Client: The target is small ribosomal subunit protein bS6 from Bacteroidota.

Target sequence: MRQYECTFIVDPVLSGDEIKETAQLYVEHLKNNKCEIVNVDEWGIKQLAYPINRRSSGAYFVVEFKTAEVIGNLIEDLELAFRRDDRVLRFLTVKLDKHGVKYNDDKRNGLIGKKKEEKEESAEK

Starting nanobody: QVQLVETGGGLVQPGGSLRLSCAASGFIFSLYYMGWARQVPGKGLEWVSRIRASGKTDYQDSVKGRFTISRDNAKSTVYLQMNSLKPEDTAVYYCAKIRVTRGRRFDLWGQGTQVTVSS

Co-folded model of the target and the binder:
């Protein structure tokens, strides 16, 4: 199985229902291309580190998905669709290795920060 | 190649009906808003109808209740059912992929299809 993490930012000038619809459309596209959706994380409106298309904020979505194999040009087609979509300000698709998969699973299960807190408590004097 | 091909135009009497089709290719149709615009003789291009990827619709006031836009994502096709046609509906009808953000214009890709409403 190959596993990916796709982050994309939706233009905040859209209505709340159009923002959610945009994200759902890409989730459905992935499902229709034989991908299993592992997680959809909606961060809400966040300040951008720098303006994009004269926007200082954007609606962040992170979609984690997996597939048994990359059929045809799945990732290329997804990224081209983002580039053609004026609703999307920015996107990044990353292939996850085993460490990235484990990190994301640990984060969803509440295990991230537990190790950091333990180290910080030990070092605190 | 991105293509939009309109069909279904023709000559019809007032009160008649036509169904326009727009076949899309070269892009992932199910992701985008689609719509119809028309070029009326002696006037500029005007919006007729639009449909979100989800199927939610919107219409120009002059066609509400007479025209119905629909889409079939499996066939990458958008439709315009035009009923109770009037002479003022005479135009070249164009299918377009819609830019959604503020200040953006719609893309026109086909040659259009002529609709003529005349006695």
């Amino acid at each position: 199985m190959r596993q990916y993490e796709c982050t994309f930012i939706v233009d905040p000038v859209l209505s709340g229902d159009e923002i959610k619809e945009t994200a759902q459309l890409y989730v459905e596209h992935l499902k229709n291309n034989k991908c299993e959706i592992v997680n959809v994380d909606e961060w809400g409106i966040k300040q951008l580190a720098y303006p994009i298309n004269r926007r200082s904020s954007g609606a962040y979505f992170v979609v984690e998905f997996k597939t048994a194999e990359v059929i045809g040009n799945l990732i290329e087609d997804l990224e081209l669709a983002f580039r053609r979509d004026d609703r999307v300000l920015r996107f990044l698709t990353v292939k996850l290795d085993k460490h990235g998969v484990k990190y994301n699973d640990d984060k969803r299960n509440g295990l991230i920060g537990k190790k950091k807190e333990e180290k910080e408590e030990s070092a605190e004097k | 190649q991105v293509q939009l091909v309109e069909t279904g135009g023709g000559l019809v009497q007032p009160g008649g009906s036509l169904r326009l089709s727009c076949a899309a290719s070269g892009f992932i149709f199910s992701l985008y808003y689609m719509g119809w615009a028309r070029q009326v003789p002696g006037k500029g291009l005007e919006w007729v109808s639009r449909i979100r990827a989800s199927g939610k619709t919107d219409y120009q006031d002059s066609v509400k209740g007479r025209f119905t836009i629909s889409r079939d994502n499996a066939k990458s096709t958008v439709y315009l059912q035009m009923n109770s046609l009037k002479p003022e509906d005479t135009a070249v009808y164009y299918c377009a992929k819609i830019r959604v953000t503020r200040g953006r214009r719609f893309d026109l890709w086909g040659q259009g299809t002529q609709v003529t409403v005349s006695s």

Consultant: All structures and binding effects here are predictions from modelled interfaces, not measurements.

Client: The first round is Tyr32His + Ala53Gly. The binder's Tyr32, in CDR1, hydrogen-bonds to the backbone of target Ala81 and rests against Arg84 and Asp85. Its Ala53, in CDR2, touches target Leu25. Does this pair give better predicted affinity than the start?

Consultant: No, poorer predicted affinity. The variant has no reliable pose, so its contacts are unknown. Histidine may not reach as far as tyrosine, but either substitution could be responsible.

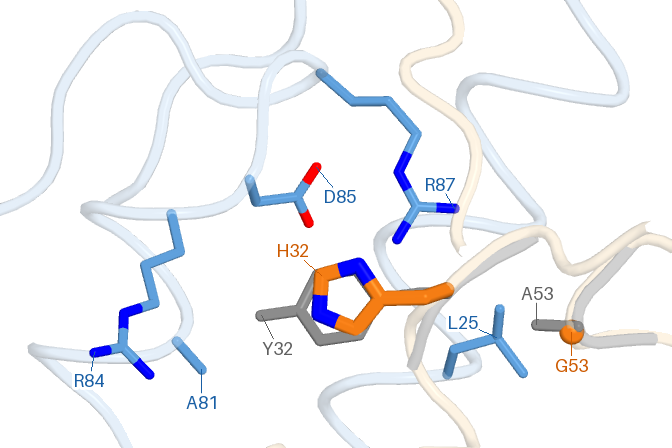
Tyr32His + Ala53Gly near target Leu25, Ala81, Arg84 and Asp85, with old side chains gray, new ones orange and target residues blue. Dashes in these pictures mark polar contacts in a single prediction; the discussion ignores those that don't recur across predictions.

Client: In CDR3, Arg99 lies against target Asp86, while Arg104 has no steady partner. True or false: Arg99His + Arg104His is expected to outperform the starting binder.

Consultant: False, it is expected to underperform, and its placement is uncertain. Histidine is mostly neutral, so the loop probably loses positive charge that suits this acidic surface.

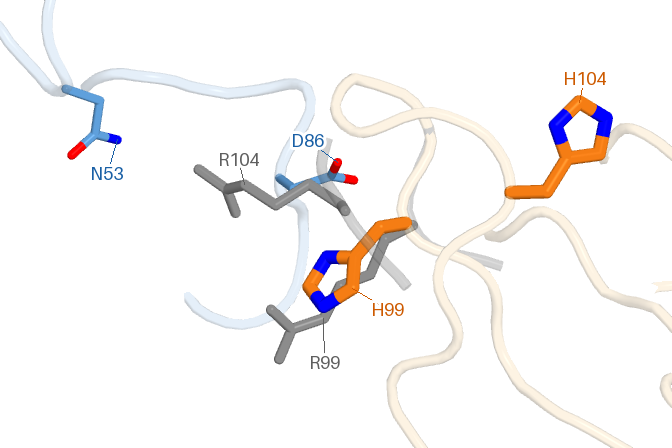
Arg99His + Arg104His, shown with target Asn53 and Asp86.

Client: What's the binding outcome of Ala53Phe + Arg99Lys, replacing residues that touch target Leu25 and Asp86, respectively?

Consultant: A predicted reduction, with no dependable pose. Phenylalanine may crowd a space that fits alanine, while lysine keeps arginine's charge but lacks its broad, hydrogen-bonding tip.

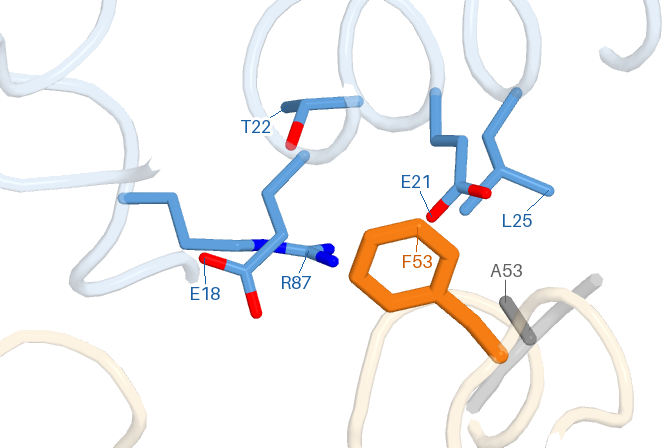
Ala53Phe beside target Glu21, Thr22 and Leu25.

Client: The binder's Ile28, in CDR1, contacts target His29 and Asp77. Its Val100, in CDR3, leans on target Arg87 and makes a backbone hydrogen bond to Asp86. After Ile28Thr + Val100Gly, does it bind more or less avidly?

Consultant: Less avidly, the predictions suggest. No clear arrangement emerges, but both substitutions remove hydrophobic surface, and glycine may also loosen CDR3.

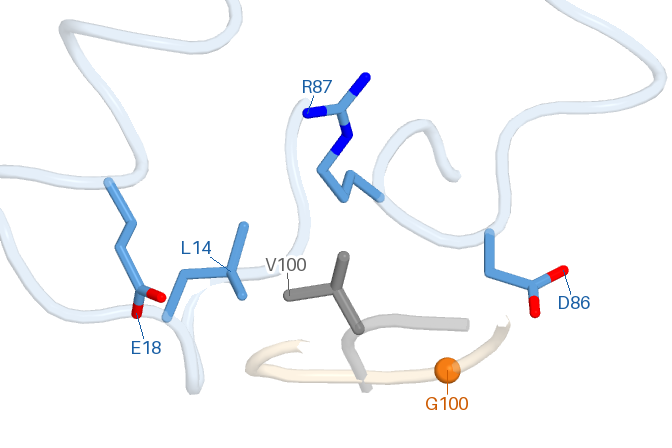
Val100Gly among target Leu14, Glu18, Asp86 and Arg87.

Client: Leu31 in CDR1 nestles against target Leu25 and Tyr26, its backbone hydrogen-bonded to Arg87, and the binder's Arg99 touches target Asp86. How would you describe the impact of Leu31Asn + Arg99Lys on binding?

Consultant: Most likely negative, as computed, so the start remains the current lead. The pose is unresolved. Polar asparagine plausibly suits that hydrophobic patch poorly, though the lysine may contribute.

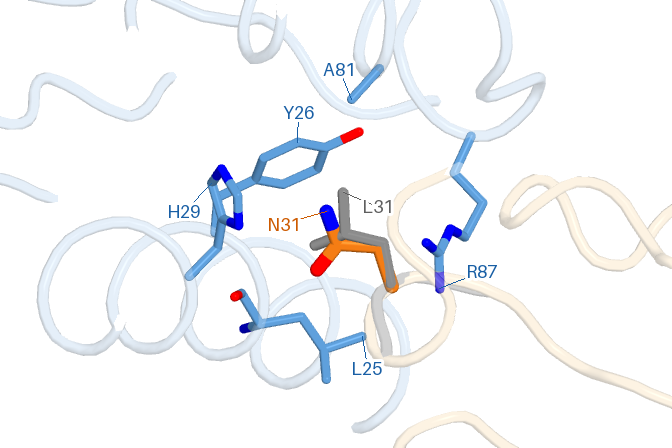
Leu31Asn laid onto the earlier design's pose, near target Leu25, Tyr26 and Arg87.

Client: In CDR2, Ala53 touches target Leu25, and Ser54 sits against target Glu21 and hydrogen-bonds to it. Does Ala53Gly + Ser54Phe give better affinity than the current lead has?

Consultant: Yes, better predicted affinity, and both substitutions carry forward. Phe54 spreads across Glu21, Gln24, Leu25 and Glu28 on a target helix, while Gly53 only grazes Leu25. The binder's Arg52 gains a salt bridge to target Glu21 and its Val100 reaches target Leu14, although its Tyr33 loses a hydrogen bond to target Glu18. The ring probably helps by covering leucine and the carbon stems of the polar residues. Glycine may let it settle there, but their shares can't be separated.

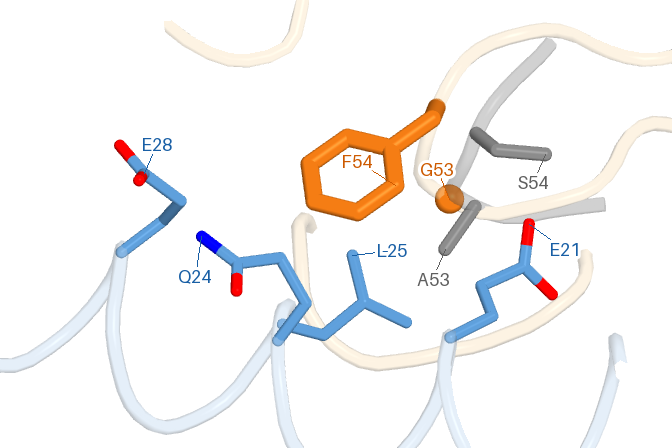
Ala53Gly + Ser54Phe beside target Glu21, Gln24, Leu25 and Glu28.

Client: The binder's Tyr32 bonds to the backbone of target Ala81 and contacts Arg84 and Asp85; its Gly53 skims target Leu25. True or false: Tyr32Glu + Gly53Trp would outperform the current lead.

Consultant: False, it is predicted to underperform badly, with no convincing pose. Tryptophan may be too large beside the helix, and glutamate could be repelled by target Asp85.

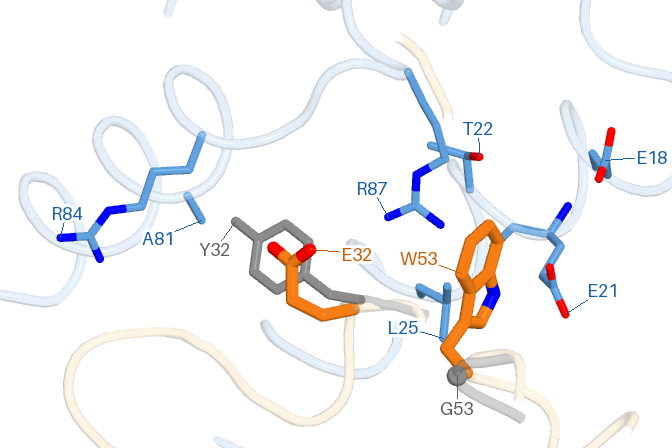
Tyr32Glu + Gly53Trp laid onto the earlier design's pose, near target Glu21, Leu25, Ala81 and Arg84.

Client: In the current lead, Phe54 covers target Glu21, Gln24, Leu25 and Glu28, and Arg104 now forms a salt bridge with target Glu18. What's the binding outcome of Phe54Asn + Arg104Tyr?

Consultant: A large predicted reduction. The variant can't be placed with confidence. Losing the ring's coverage of the helix is a plausible cause, but this pair also gives up the salt bridge.

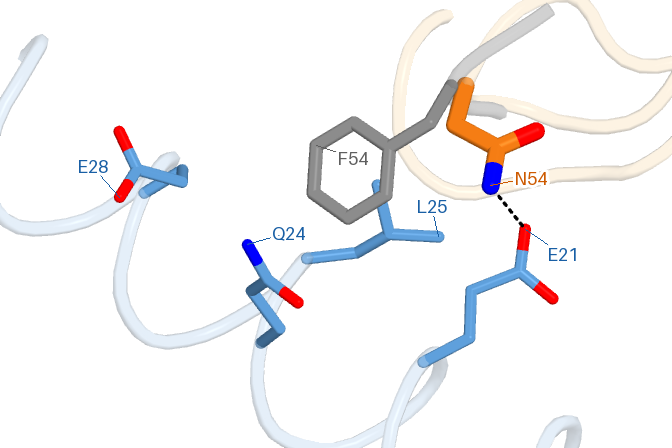
Phe54Asn facing target Glu21, Gln24, Leu25 and Glu28.

Client: Tyr33 in CDR1 hydrogen-bonds to target Glu21, and Arg99 in CDR3 meets target Asp86. After Tyr33His + Arg99Lys, does the nanobody bind more or less avidly?

Consultant: Less avidly, it seems from the modelling. His33 only brushes target Glu18, Glu21 and Arg87. Lys99 still touches target Asp86, but the binder's Val100 leaves target Leu14. The shorter histidine probably can't supply tyrosine's hydrogen bond, though lysine may also cost something.

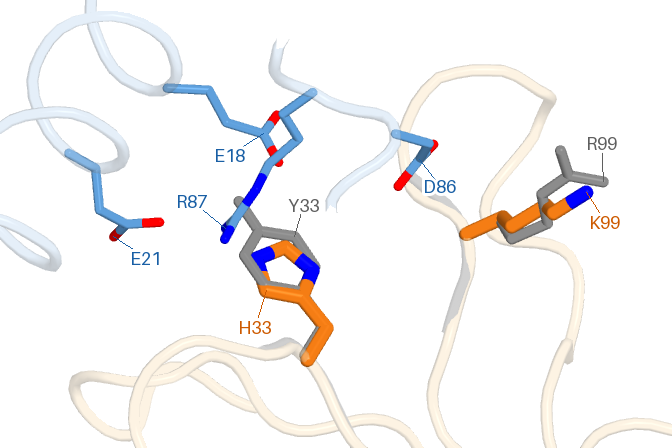
Tyr33His + Arg99Lys with target Glu18, Glu21, Asp86 and Arg87.

Client: Thr101 in CDR3 fits among target Asp11, Val13, Leu14 and Asp86, bonding to Asp86 through both side chain and backbone. The binder's Leu31 contacts target Leu25, Tyr26 and Arg87. How would you describe the impact of Leu31Met + Thr101Trp?

Consultant: Strongly negative for predicted binding. No trustworthy pose results. Methionine is the milder change, so I suspect tryptophan overfills the niche that held threonine.

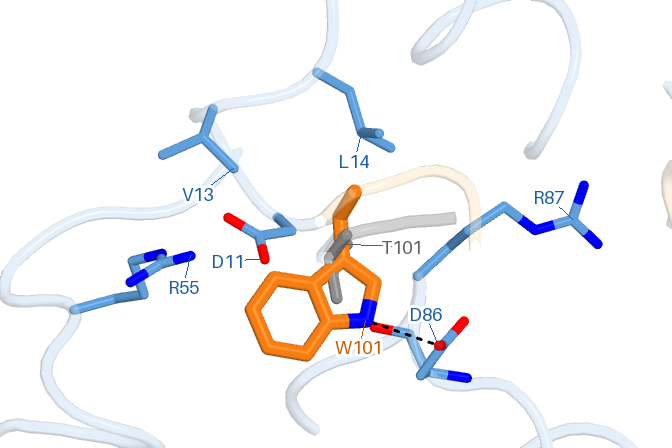
Thr101Trp among target Asp11, Val13, Leu14 and Asp86.

Client: Ile28Leu + Thr101Gly replaces that same threonine and the isoleucine touching target His29 and Asp77. Does it give better affinity than the current lead has?

Consultant: No, poorer computed affinity. Leu28 keeps only target His29, and Gly101 hardly reaches the niche, losing the hydrogen bonds to Asp86. The binder's Arg105 gains a salt bridge to target Asp86, but its Gly26 and Tyr32 lose contacts with target Arg84, and Tyr32 drops its bond to target Ala81. Glycine probably leaves the niche underfilled.

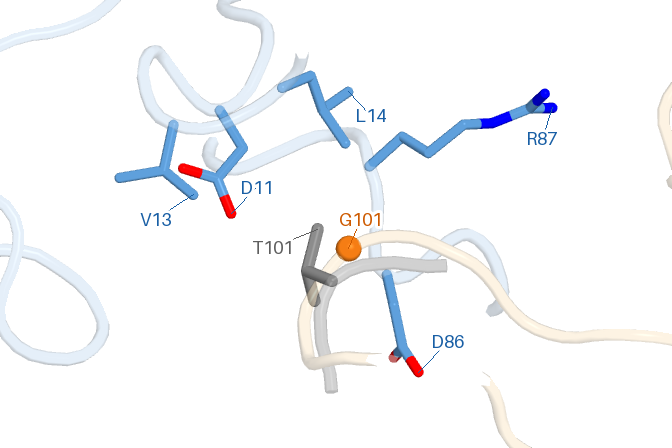
Thr101Gly near target Asp11, Leu14, Asp86 and Arg87.

Client: At the base of CDR3, Lys97 hydrogen-bonds to the backbone of target Arg84, and Ile98 just grazes target Asp86. True or false: Lys97Gln + Ile98Met would outperform the current lead.

Consultant: False, it is expected to underperform. Neither new residue holds a steady contact, and the binder's Tyr32 slips off target Arg84. The lysine's bond may help hold this edge of the interface.

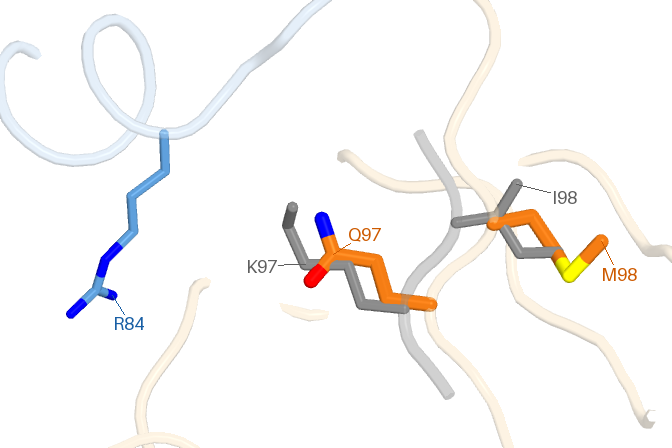
Lys97Gln + Ile98Met, shown with target Arg84.

Client: The binder's Phe54 covers the target helix from Glu21 to Glu28, while Arg105 in CDR3 has no lasting contact. What's the binding outcome of Phe54Ser + Arg105Glu?

Consultant: A predicted reduction. Ser54 regains its hydrogen bond to target Glu21, and Glu105 finds no steady partner. The binder's Tyr33 switches its bond from target Glu21 to Glu18, its Arg104 loses the Glu18 salt bridge, and its Ile28 leaves target Asp77. Serine's bond seems a poor trade for the ring's coverage, though the charge reversal could also matter.

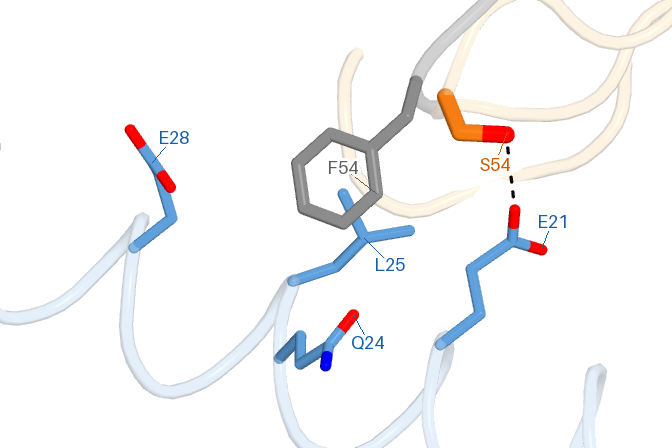
Phe54Ser beside target Glu21, Gln24, Leu25 and Glu28.

Client: Gly53Met + Phe54Met replaces the glycine skimming target Leu25 and the ring lying along that helix. Does this variant bind more or less avidly?

Consultant: Far less avidly, by prediction, and without a settled pose. Bulk at binder position 53 may again cause crowding, and flexible methionine may be a poor stand-in for a flat ring.

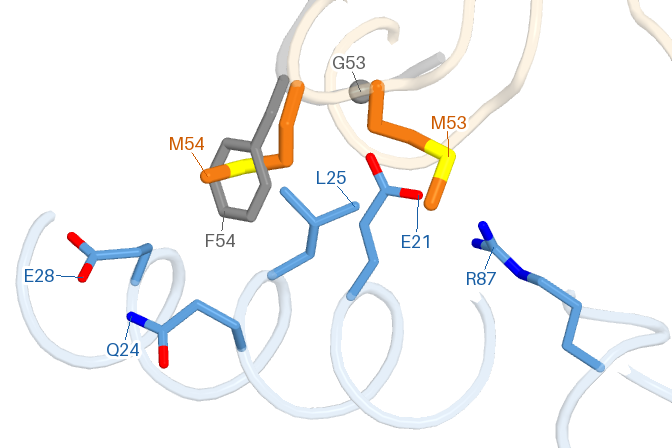
Gly53Met + Phe54Met near target Glu21, Gln24, Leu25 and Glu28.

Client: The binder's Arg104 forms a salt bridge with target Glu18, and its Arg105 has no steady partner. How would you describe the impact of Arg104Tyr + Arg105Glu?

Consultant: Strongly positive for predicted binding, so this becomes the current lead. Tyr104 both hydrogen-bonds to target Glu18 and lies against it, while Glu105 makes no stable contact. The binder's Arg99 gains a salt bridge to target Asp86, its Val100 meets target Glu18, and its Tyr33 settles against target Glu21. In exchange, its Ile28 leaves target Asp77, and its Tyr32 releases target Ala81 and Arg84.

CDR3 probably seats better, though neither substitution can take sole credit. Each appeared earlier in a losing pair that removed Phe54, which suggests that losing the ring drove those results.

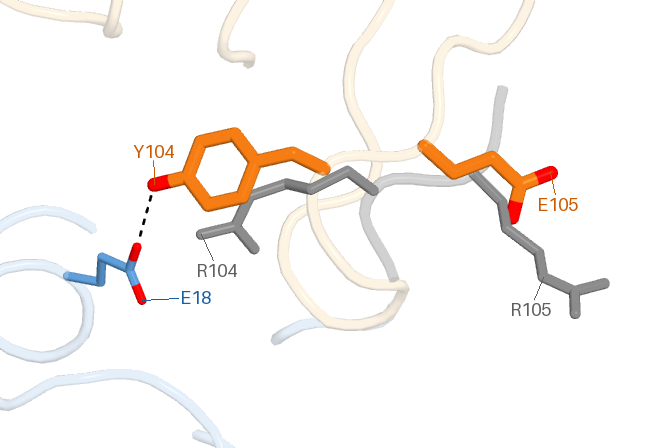
Arg104Tyr + Arg105Glu, shown with target Glu18.

Client: The binder's Ile28 now touches only target His29. Its Thr101 contacts target Asp11, Val13, Leu14, Asp86 and Arg87, hydrogen-bonding to Asp86. Does Ile28Leu + Thr101Glu give better affinity than the current lead has?

Consultant: No, poorer predicted affinity. Leu28 keeps target His29, but Glu101 retains only target Asp86, putting two negative charges close together. Repulsion and lost packing are the likely costs.

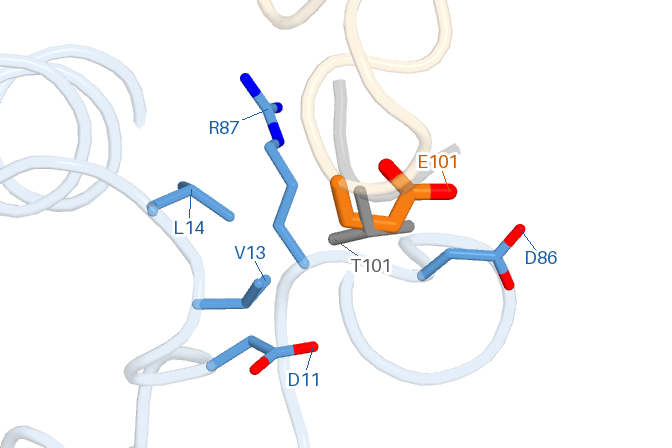
Thr101Glu among target Asp11, Val13, Leu14, Asp86 and Arg87.

Client: Take the same residues, Ile28 on target His29 and Thr101 in the niche by target Asp86. True or false: Ile28Gln + Thr101His would outperform the current lead.

Consultant: False, it is predicted to fall far short. Gln28 touches target His29 and Ala81 and hydrogen-bonds to Arg84 and the Asp77 backbone, and the binder's Leu31 and Tyr32 gain contacts too. His101 still bonds to target Asp86 but loses the rest of the niche. The binder's Arg99 loses its salt bridge, and its Tyr104 no longer lies against target Glu18. The CDR3 losses may outweigh the CDR1 gains, though the contacts don't fully explain so large a drop.

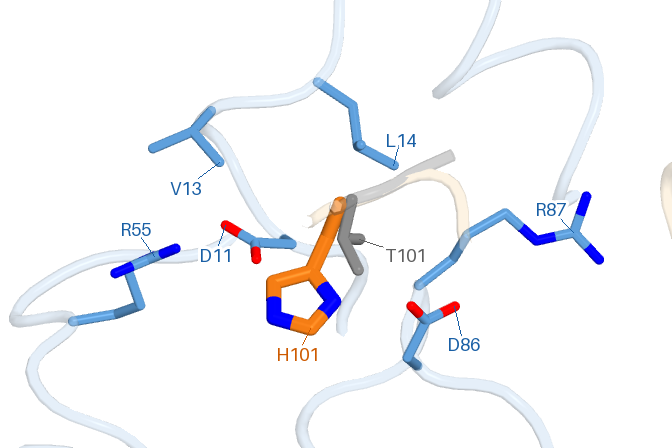
Thr101His near target Asp11, Val13, Leu14, Asp86 and Arg87.

Client: Which design comes out best overall?

Consultant: The one carrying Ala53Gly + Ser54Phe + Arg104Tyr + Arg105Glu. It is predicted to bind far better than the start, with moderate confidence in its modelled interface.

Its sequence: QVQLVETGGGLVQPGGSLRLSCAASGFIFSLYYMGWARQVPGKGLEWVSRIRGFGKTDYQDSVKGRFTISRDNAKSTVYLQMNSLKPEDTAVYYCAKIRVTRGYEFDLWGQGTQVTVSS

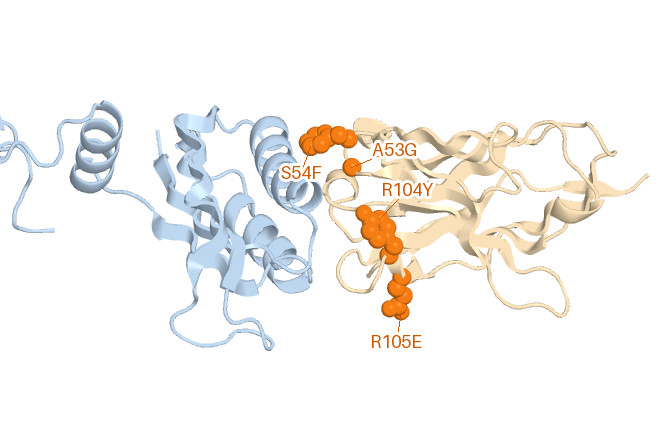
The whole final complex, with the target pale blue, the binder pale orange and side chains that differ from the start as orange spheres.

Client: What does this target want from a binder?

Consultant: The predictions favor a grip on both the target's Asp17 to His29 helix and the loops around its Leu14 and Asp86. Along the helix, they favor an aromatic ring at binder position 54 beside a tiny residue at 53, with hydrophobic side chains at 28 and 31. The helix's acidic residues are met by the binder's Arg52 and by tyrosines at 33 and 104, which combine packing with hydrogen bonds.

At the loops, they favor the binder's Arg99 for a salt bridge, Val100 for hydrophobic contact, and the small, polar Thr101 to fill the niche and bond to target Asp86. The binder's Glu105 belongs to the best design but has no evident direct role.

They argue against bulk at binder position 53, losing the ring at 54, and a large, acidic or missing side chain at 101. Since every round changes two residues, these preferences for individual positions remain inferences.